The target was a bacterial hemerythrin-like domain-containing protein.

Target sequence: MAAKPTADLIEEHGGIMLMLLIMGKVASKLEKDETIEQDHLNKIVEFLRNFADKCHHGKEEGILFPELLKLSEDKKVVNELLGDHKTGRDLIRGIGDSIGSYQTGSPDAYHIAVNFREYIHILTKHIEKENEILFPMADKQLSPEMQEVIGAQFVTLEKEVIGVGKHEQYHGWLDELKKIYLV

Starting nanobody (VHH), numbered sequentially along the chain: QVQLVESGGGMVQPGGSLRLSCAASGFRFSLSIMHWVRRAPGKGPEWVSTIAPFFGLIYYADSVKGRFTISRDNAKNTLYLQMNSLKPEDTALYYCAKNEYYGLNFDLNYDYWGQGTQVTVSS

Computed backbone of the complex, before any changes:
């Protein structure tokens, strides 16, 4: 009846993967000393901070992973995934620090591009591990009743962390940036 | 180990149609950006088409726009190229290809290539 909580996370991975393509194009332009609108960089960073990190990884760290750790001897995969989250979070912080002083061809422009490319690499591998290993394991180990509880907790976390209407705003930003960078 | 195996080539008359397939294994096909490339006799490779795994992101070379359709079947790990209104200049060895890294790339620097399937368009 209700979608599995992992299905919601997989859908969010789609949005993140689209942003990663956009970031690759932006990184390429920065490397060629092309001007990127500050507003675009601000939208990318806000998306990474809130949609990808606070909401999506927050659901995993605060809700899904704890339930899996209660059920599984397989702590290595979860610990590796938590490490990926920390690395991604550190990269987002570095990007944010550089955006405020960004100018075309500056050291900050280069720093943004390098961190975008490293973030793309880390998150792509991370998403593959979750989709291929962790989520199938979660679907097998979690009872239908626990999956309903987790799903309800995801909805509550999303409202508390990013607020009503922000999900639609972030999808609007994805559509806008897609039309600009992925033609 | 990544494996890409093309099939479906053959000889057709101008105006004809062919459908190429690329059977993929050794990687997560459903998350991969896939490409078709062709090499005409005596010429270098030419990018033909690219398909991303989501969002309807599909790209074609100008020379094939409107005539070729790229598609994928993630359940079968198979990439397709439907080629209609074929012209003699479409005669080539057709390859599917992918990069190791995630990103749109049209510059022919792909990490993995199949062996190719021959398409010949002649009277």
């Amino acid at each position: 009846m209700a979608a599995k909580p992992t299905a919601d996370l997989i859908e969010e991975h789609g949005g993140i993967m689209l942003m990663l393509l956009i970031m690759g194009k932006v990184a390429s332009k920065l490397e060629k000393d092309e001007t990127i609108e500050q507003d675009h960089l601000n939208k990318i960073v806000e998306f990474l901070r809130n949609f990808a990190d606070k909401c999506h990884h927050g659901k995993e760290e605060g809700i899904l992973f704890p339930e899996l750790l209660k059920l599984s001897e397989d702590k290595k995969v979860v610990n590796e995934l938590l490490g990926d989250h920390k690395t991604g979070r550190d990269l987002i912080r570095g990007i944010g620090d550089s955006i405020g002083s960004y100018q075309t061809g500056s050291p900050d422009a280069y720093h943004i591009a390098v961190n975008f490319r490293e973030y793309i690499h880390i998150l792509t591998k991370h998403i593959e591990k979750e989709n291929e290993i962790l989520f199938p394991m979660a679907d097998k180990q979690l009872s239908p009743e626990m999956q309903e509880v987790i799903g309800a907790q995801f909805v509550t976390l999303e409202k508390e962390v990013i607020g009503v209407g922000k999900h639609e705003q972030y999808h609007g930003w994805l559509d806008e940036l897609k039309k600009i960078y992925l033609v | 180990q990544v494996q890409l195996v093309e099939s479906g080539g053959g000889m057709v008359q101008p105006g004809g149609s062919l459908r190429l397939s690329c059977a993929a294994s050794g990687f997560r096909f459903s998350l991969s950006i896939m490409h078709w490339v062709r090499r005409a006799p005596g010429k270098g490779p030419e990018w033909v088409s690219t398909i991303a795994p989501f969002f309807g992101l599909i790209y074609y070379a100008d020379s094939v726009k409107g005539r070729f359709t790229i598609s994928r079947d993630n359940a079968k790990n198979t990439l397709y190229l439907q080629m209609n209104s074929l012209k003699p200049e479409d005669t080539a060895l057709y390859y599917c290809a992918k990069n190791e890294y995630y990103g749109l790339n049209f510059d022919l620097n792909y990490d993995y290539w199949g062996q190719g399937t021959q398409v010949t368009v002649s009277s």

Every statement about binding here comes from a prediction, and the structures too were computed rather than measured.

The first candidate carried Y102->M in the binder's CDR3, and predicted affinity fell sharply. Y102 had hydrogen-bonded to the backbone of target M17 and rested against target M17, L20, L21 and T124. Methionine is hydrophobic but has neither the broad ring nor the hydroxyl, which probably explained the loss, although the candidate could not be placed reliably on the target. The starting design remained the parent.

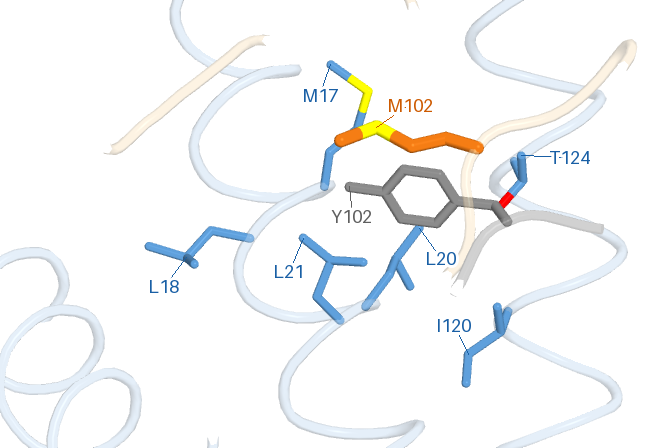
Binder Y102->M near target M17, L20, L21 and T124, with the old side chain gray, the new one orange and target residues blue. Only one of the repeated predictions is pictured each time, with dashes for its possible hydrogen bonds; some don't hold up in repeat predictions, and the text doesn't count them.

F55->D, in CDR2, was predicted to impair binding severely. The phenylalanine had lain against target G14 and L18, where the glycine leaves room for a ring to approach the helix. No dependable pose emerged with aspartate, whose short, charged side chain was likely a poor match for this nonpolar surface. The swap was dropped.

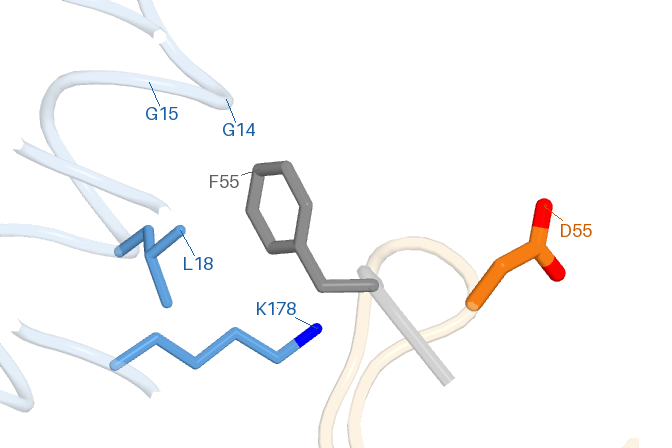
Binder F55->D laid onto the parent's pose, beside target G14, G15, L18 and K178.

With L57->I, also in CDR2, predicted affinity was lower. L57 had leaned on target K178, whereas the isoleucine candidate's placement was too uncertain to assign contacts. Isoleucine branches closer to the backbone and may have fitted less easily in this parent, but the contacts did not establish a cause. Leucine stayed.

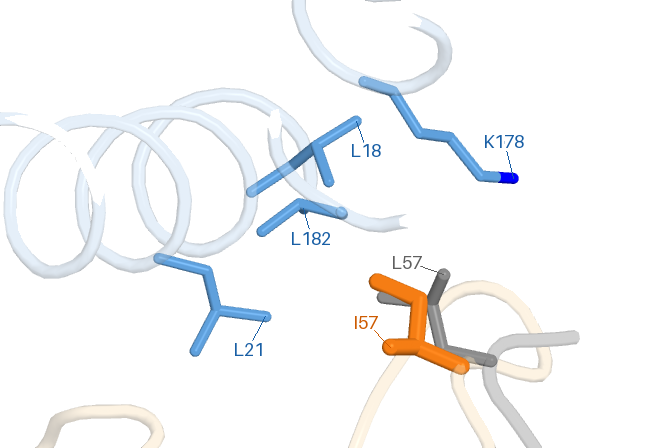
Binder L57->I with target L18, L21, K178 and L182.

The CDR1 swap R28->T was predicted to boost binding greatly. R28 had formed a salt bridge with target E132. Threonine gave up that charge pair but stayed against E132, and it both touched and hydrogen-bonded to target E128, a helical turn away. A short polar side chain apparently suited these glutamates better than a long, flexible cation. This candidate became the parent.

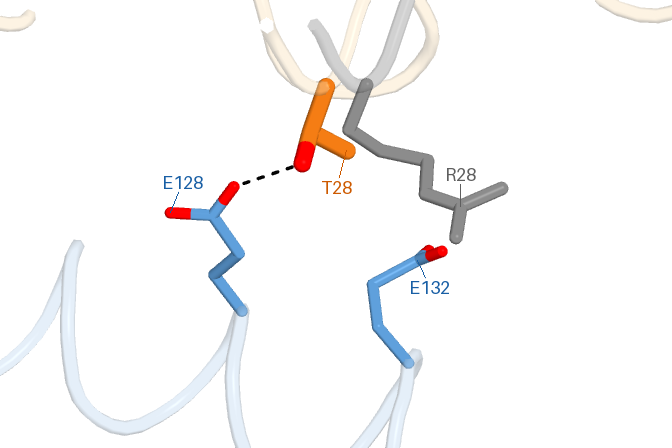
Binder R28->T beside target E128 and E132.

Next came F54->V in CDR2, for which predicted affinity was far lower. F54 had made contact with target M17, and the valine candidate yielded no trustworthy arrangement of the complex. In this parent, the smaller side chain may have been unable to make up for the lost ring contact. F54 was retained.

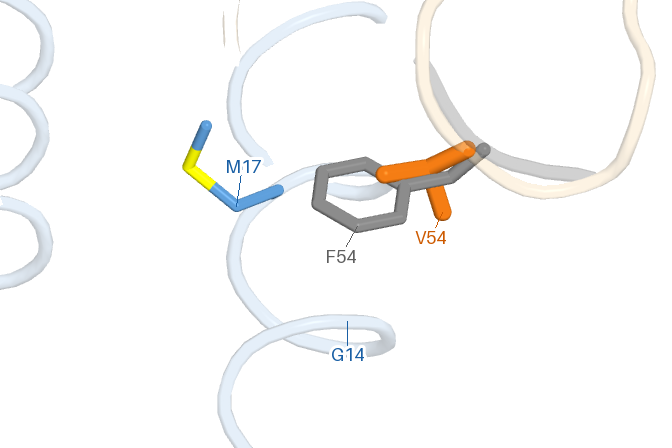
Binder F54->V superimposed on the parent's pose, with target G14 and M17.

L104->Y, in CDR3, was expected to hurt badly. The leucine had only grazed target L21 and L182, and with tyrosine the binding geometry became uncertain. Losing such light contacts seemed too little to explain the result, so the larger, more rigid side chain may have crowded the site or disturbed the loop. The parent was unchanged.

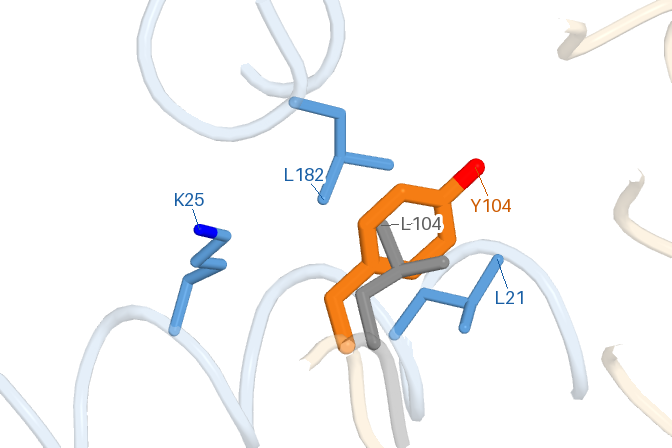
Binder L104->Y among target L21, K25 and L182.

F55->D was tried again, now on the parent carrying T28, and predicted affinity fell steeply. As before, the ring had covered target G14 and L18, and the aspartate candidate had no credible pose. The gain in CDR1 evidently did not offset putting a charge on this nonpolar patch, and F55 stayed.

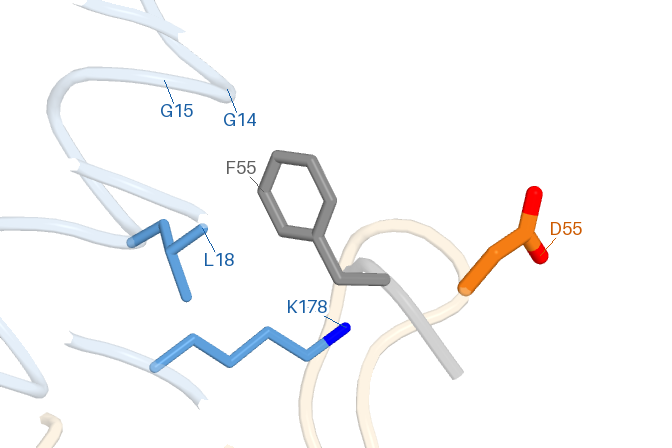
Binder F55->D overlaid on the parent's pose, near target G14, G15, L18 and K178.

Y59->F, in CDR2, was predicted to diminish binding greatly. Tyrosine had both touched target L182 and hydrogen-bonded to its backbone. Phenylalanine kept the contact but lost the bond, while binder F55 picked up target G15. Because the swap removed only a hydroxyl, it pointed to that hydrogen bond as an important anchor on the target's C-terminal loop. The candidate was set aside.

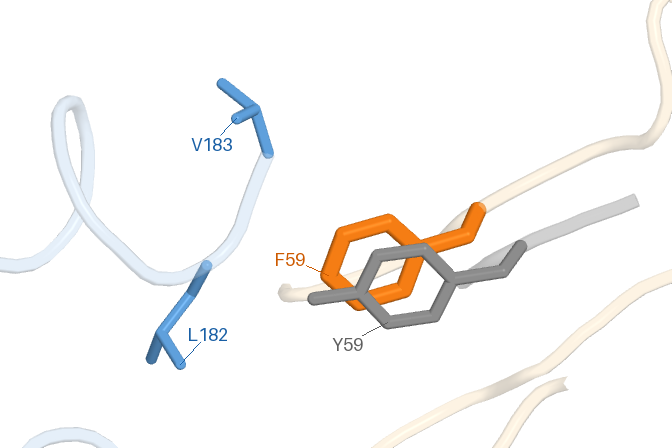
Binder Y59->F next to target L182 and V183.

Predicted affinity rose with G103->E in CDR3. Glycine had only brushed target L21. Glutamate made similarly light contact with target L21 and R117, and the neighbouring binder L104 settled against L21. An acidic group near the arginine may have helped, as may the firmer leucine contact. E103 was carried forward with T28 in the new parent.

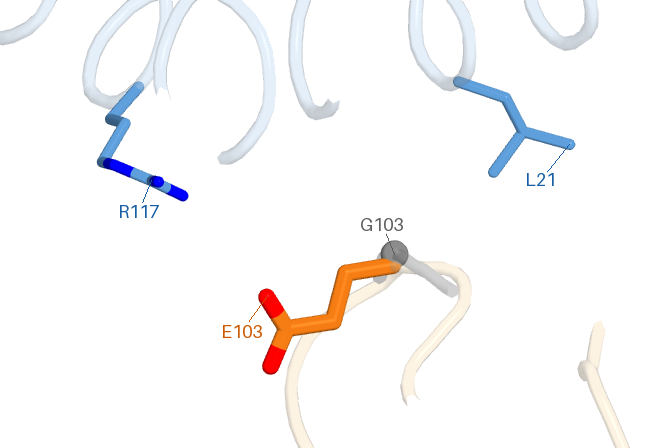
Binder G103->E with target L21 and R117.

Further along CDR3, F106->W left predicted affinity about the same. F106 had scarcely reached target K25, and tryptophan made no consistent contact with the target. The position seemed to lie at the margin of the interface, where a larger ring added nothing. The swap was not kept.

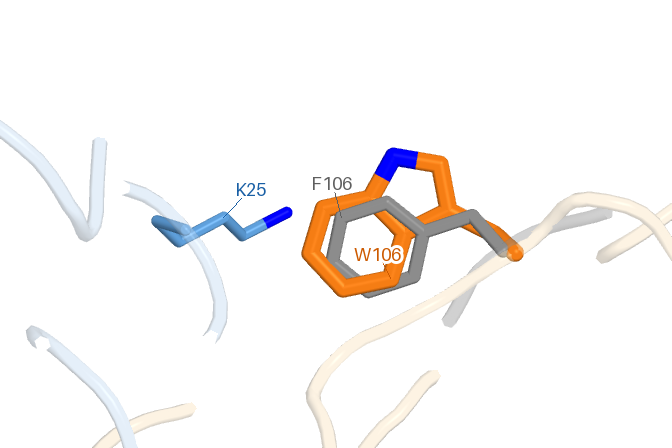
Binder F106->W and target K25.

The candidate with Y59->G had a much lower predicted affinity. Removing the side chain erased the hydrogen bond to the target L182 backbone and the contact with target V183. Elsewhere in the binder, F55 lost a backbone hydrogen bond to target K178, E100 its salt bridge with target K125, and L104 its hold on target L21, although L31 gained target I127. These scattered changes suggested that Y59 helped position the whole binder, and it was retained.

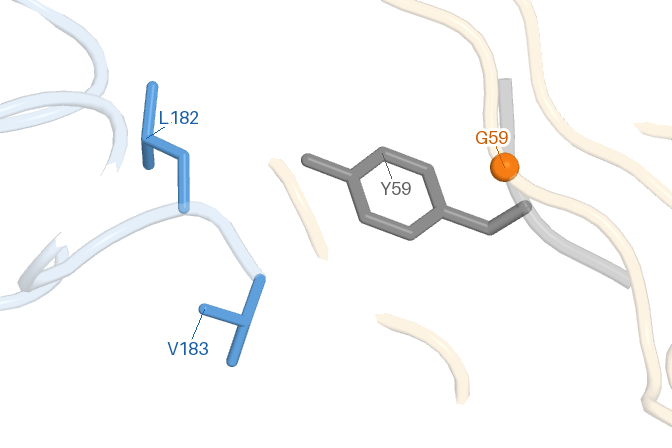
Binder Y59->G beside target L182 and V183.

E100->Y, in CDR3, made no appreciable difference to predicted binding. The salt bridge with target K125 gave way to a ring lying against target H121 and K125, and binder Y101 also met H121. The added packing plausibly balanced the lost charge pair. The parent kept E100.

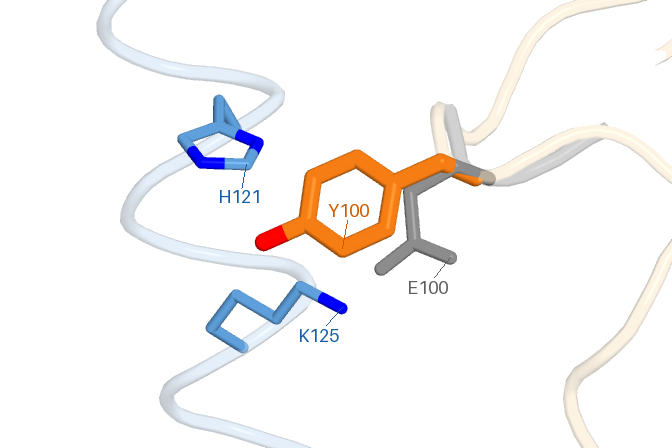
Binder E100->Y near target H121 and K125.

At the same position, E100->W was predicted to impair binding. Tryptophan also gave up the salt bridge, but made only glancing contact with target K125. Binder Y101 again reached target H121, so that contact alone seemed insufficient. Unlike tyrosine, the bulkier ring apparently supplied too little packing of its own, and the swap was discarded.

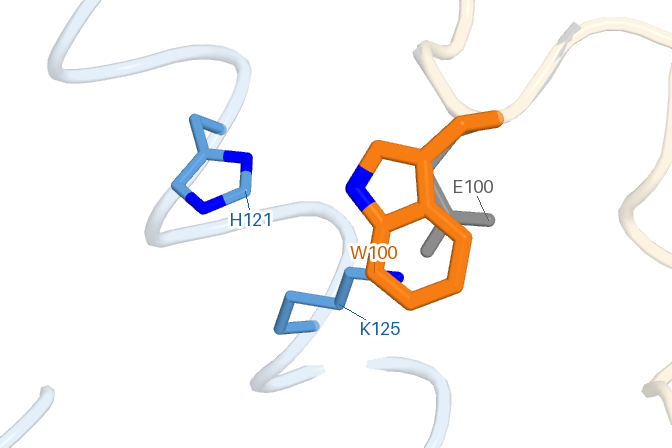
Binder E100->W near target H121 and K125.

L57->I returned on the parent carrying T28 and E103, and predicted affinity was essentially unchanged. Leucine had contacted target K178 and L182. Isoleucine kept only K178, while binder Y101 gained target H121. The swap had been unfavorable in the starting design, so the interface may since have become more tolerant of a small change in shape. L57 stayed.

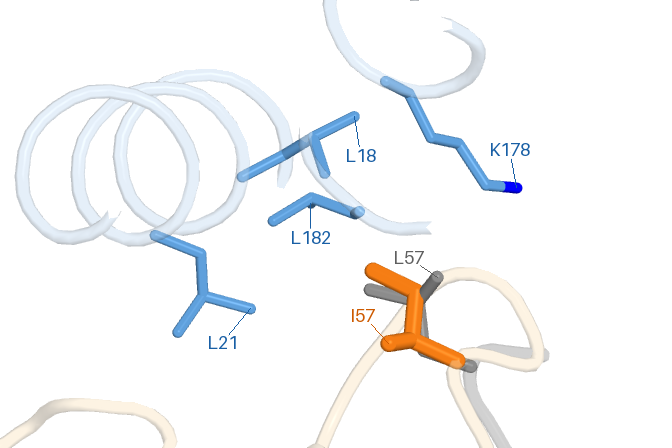
Binder L57->I among target L18, L21, K178 and L182.

Predicted affinity fell a long way with Y102->Q. Glutamine still touched target M17, but lost the hydrogen bond to its backbone and the contacts with target L20, L21 and T124. The hydrogen bonds from binder T28 to target E128 and from binder F55 to target K178 also disappeared. Binder L104 shifted from target L21 to L182, and binder I33 met L21 instead. Like methionine, a flexible polar side chain seemed unable to replace the ring, so Y102 remained.

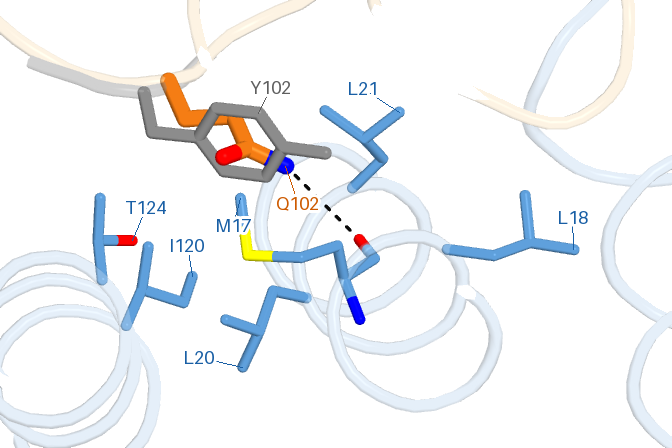
Binder Y102->Q with target M17, L18, L20, L21, I120 and T124.

Y59->L was expected to hurt considerably. Leucine only skimmed target L182, without tyrosine's backbone hydrogen bond or its contact with target V183. Binder F55 lost its backbone bond to target K178, and binder E100 its salt bridge with target K125. New contacts from binder I33, F55 and L104 to target L21, H171 and L182, respectively, did not compensate. Hydrophobic bulk again appeared inadequate here, and the swap was dropped.

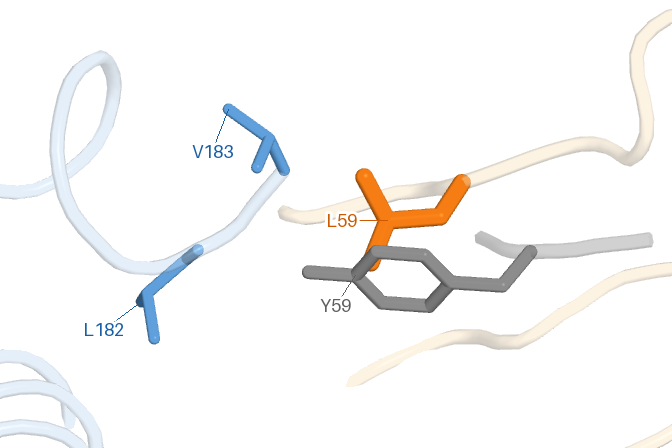
Binder Y59->L next to target L182 and V183.

F54->V was repeated on the parent carrying T28 and E103, where it was predicted to improve binding. Phenylalanine had contacted only target M17, whereas valine nestled against target G14, M17 and L18, although binder F55 lost its backbone hydrogen bond to target K178. This parent differed only by G103->E from the one in which valine had fared so poorly. E103 may have steadied the complex enough for the smaller side chain to seat against the helix, though the contacts did not show how. The swap was kept.

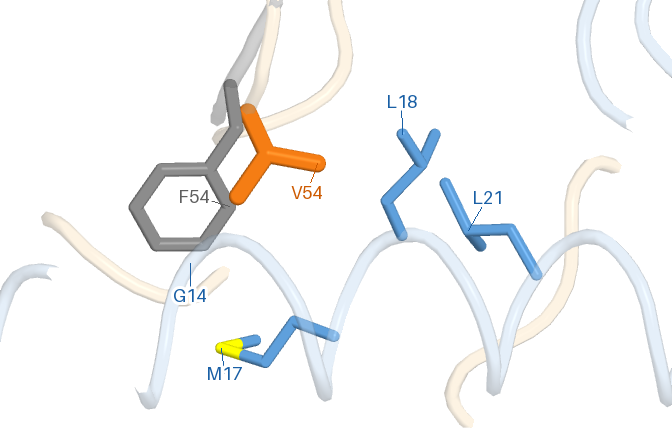
Binder F54->V beside target G14, M17, L18 and L21.

The best design overall carried R28->T + F54->V + G103->E. Its predicted affinity was far higher than that of the start, and its interface was modelled with confidence.

Final sequence: QVQLVESGGGMVQPGGSLRLSCAASGFTFSLSIMHWVRRAPGKGPEWVSTIAPVFGLIYYADSVKGRFTISRDNAKNTLYLQMNSLKPEDTALYYCAKNEYYELNFDLNYDYWGQGTQVTVSS

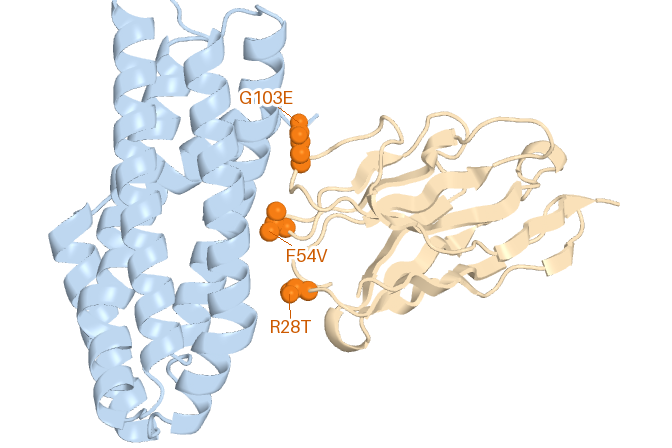
The whole final complex, with the target pale blue, the binder pale orange and the side chains from R28->T + F54->V + G103->E as orange spheres.

For this target, the predictions favored a binder anchored by tyrosines that combined packing with hydrogen bonds to the target backbone. Binder Y102 bonded to target M17 and covered target L20, L21, I120 and T124, while binder Y59 held the loop at target L182 and V183. Nonpolar binder side chains filled in around them: L31 on target M17, I127 and E128, V54 and F55 along the helix bearing target L18, L57 on target K178, and L104 on target L21 and K25.

At the polar sites, the predictions preferred threonine to arginine at binder position 28, facing target E128 and E132. They also favored glutamate at binder position 103, which formed a salt bridge with target R117 in the final model. Binder position 100 accepted either glutamate or tyrosine against target K125, and enlarging binder F106 brought no benefit.

The binder changes predicted to diminish binding were replacing either anchoring tyrosine, even by phenylalanine at 59, and placing aspartate at 55, tyrosine at 104 or tryptophan at 100. Isoleucine at 57 was neutral at best, and valine at 54 was favored only once E103 was present.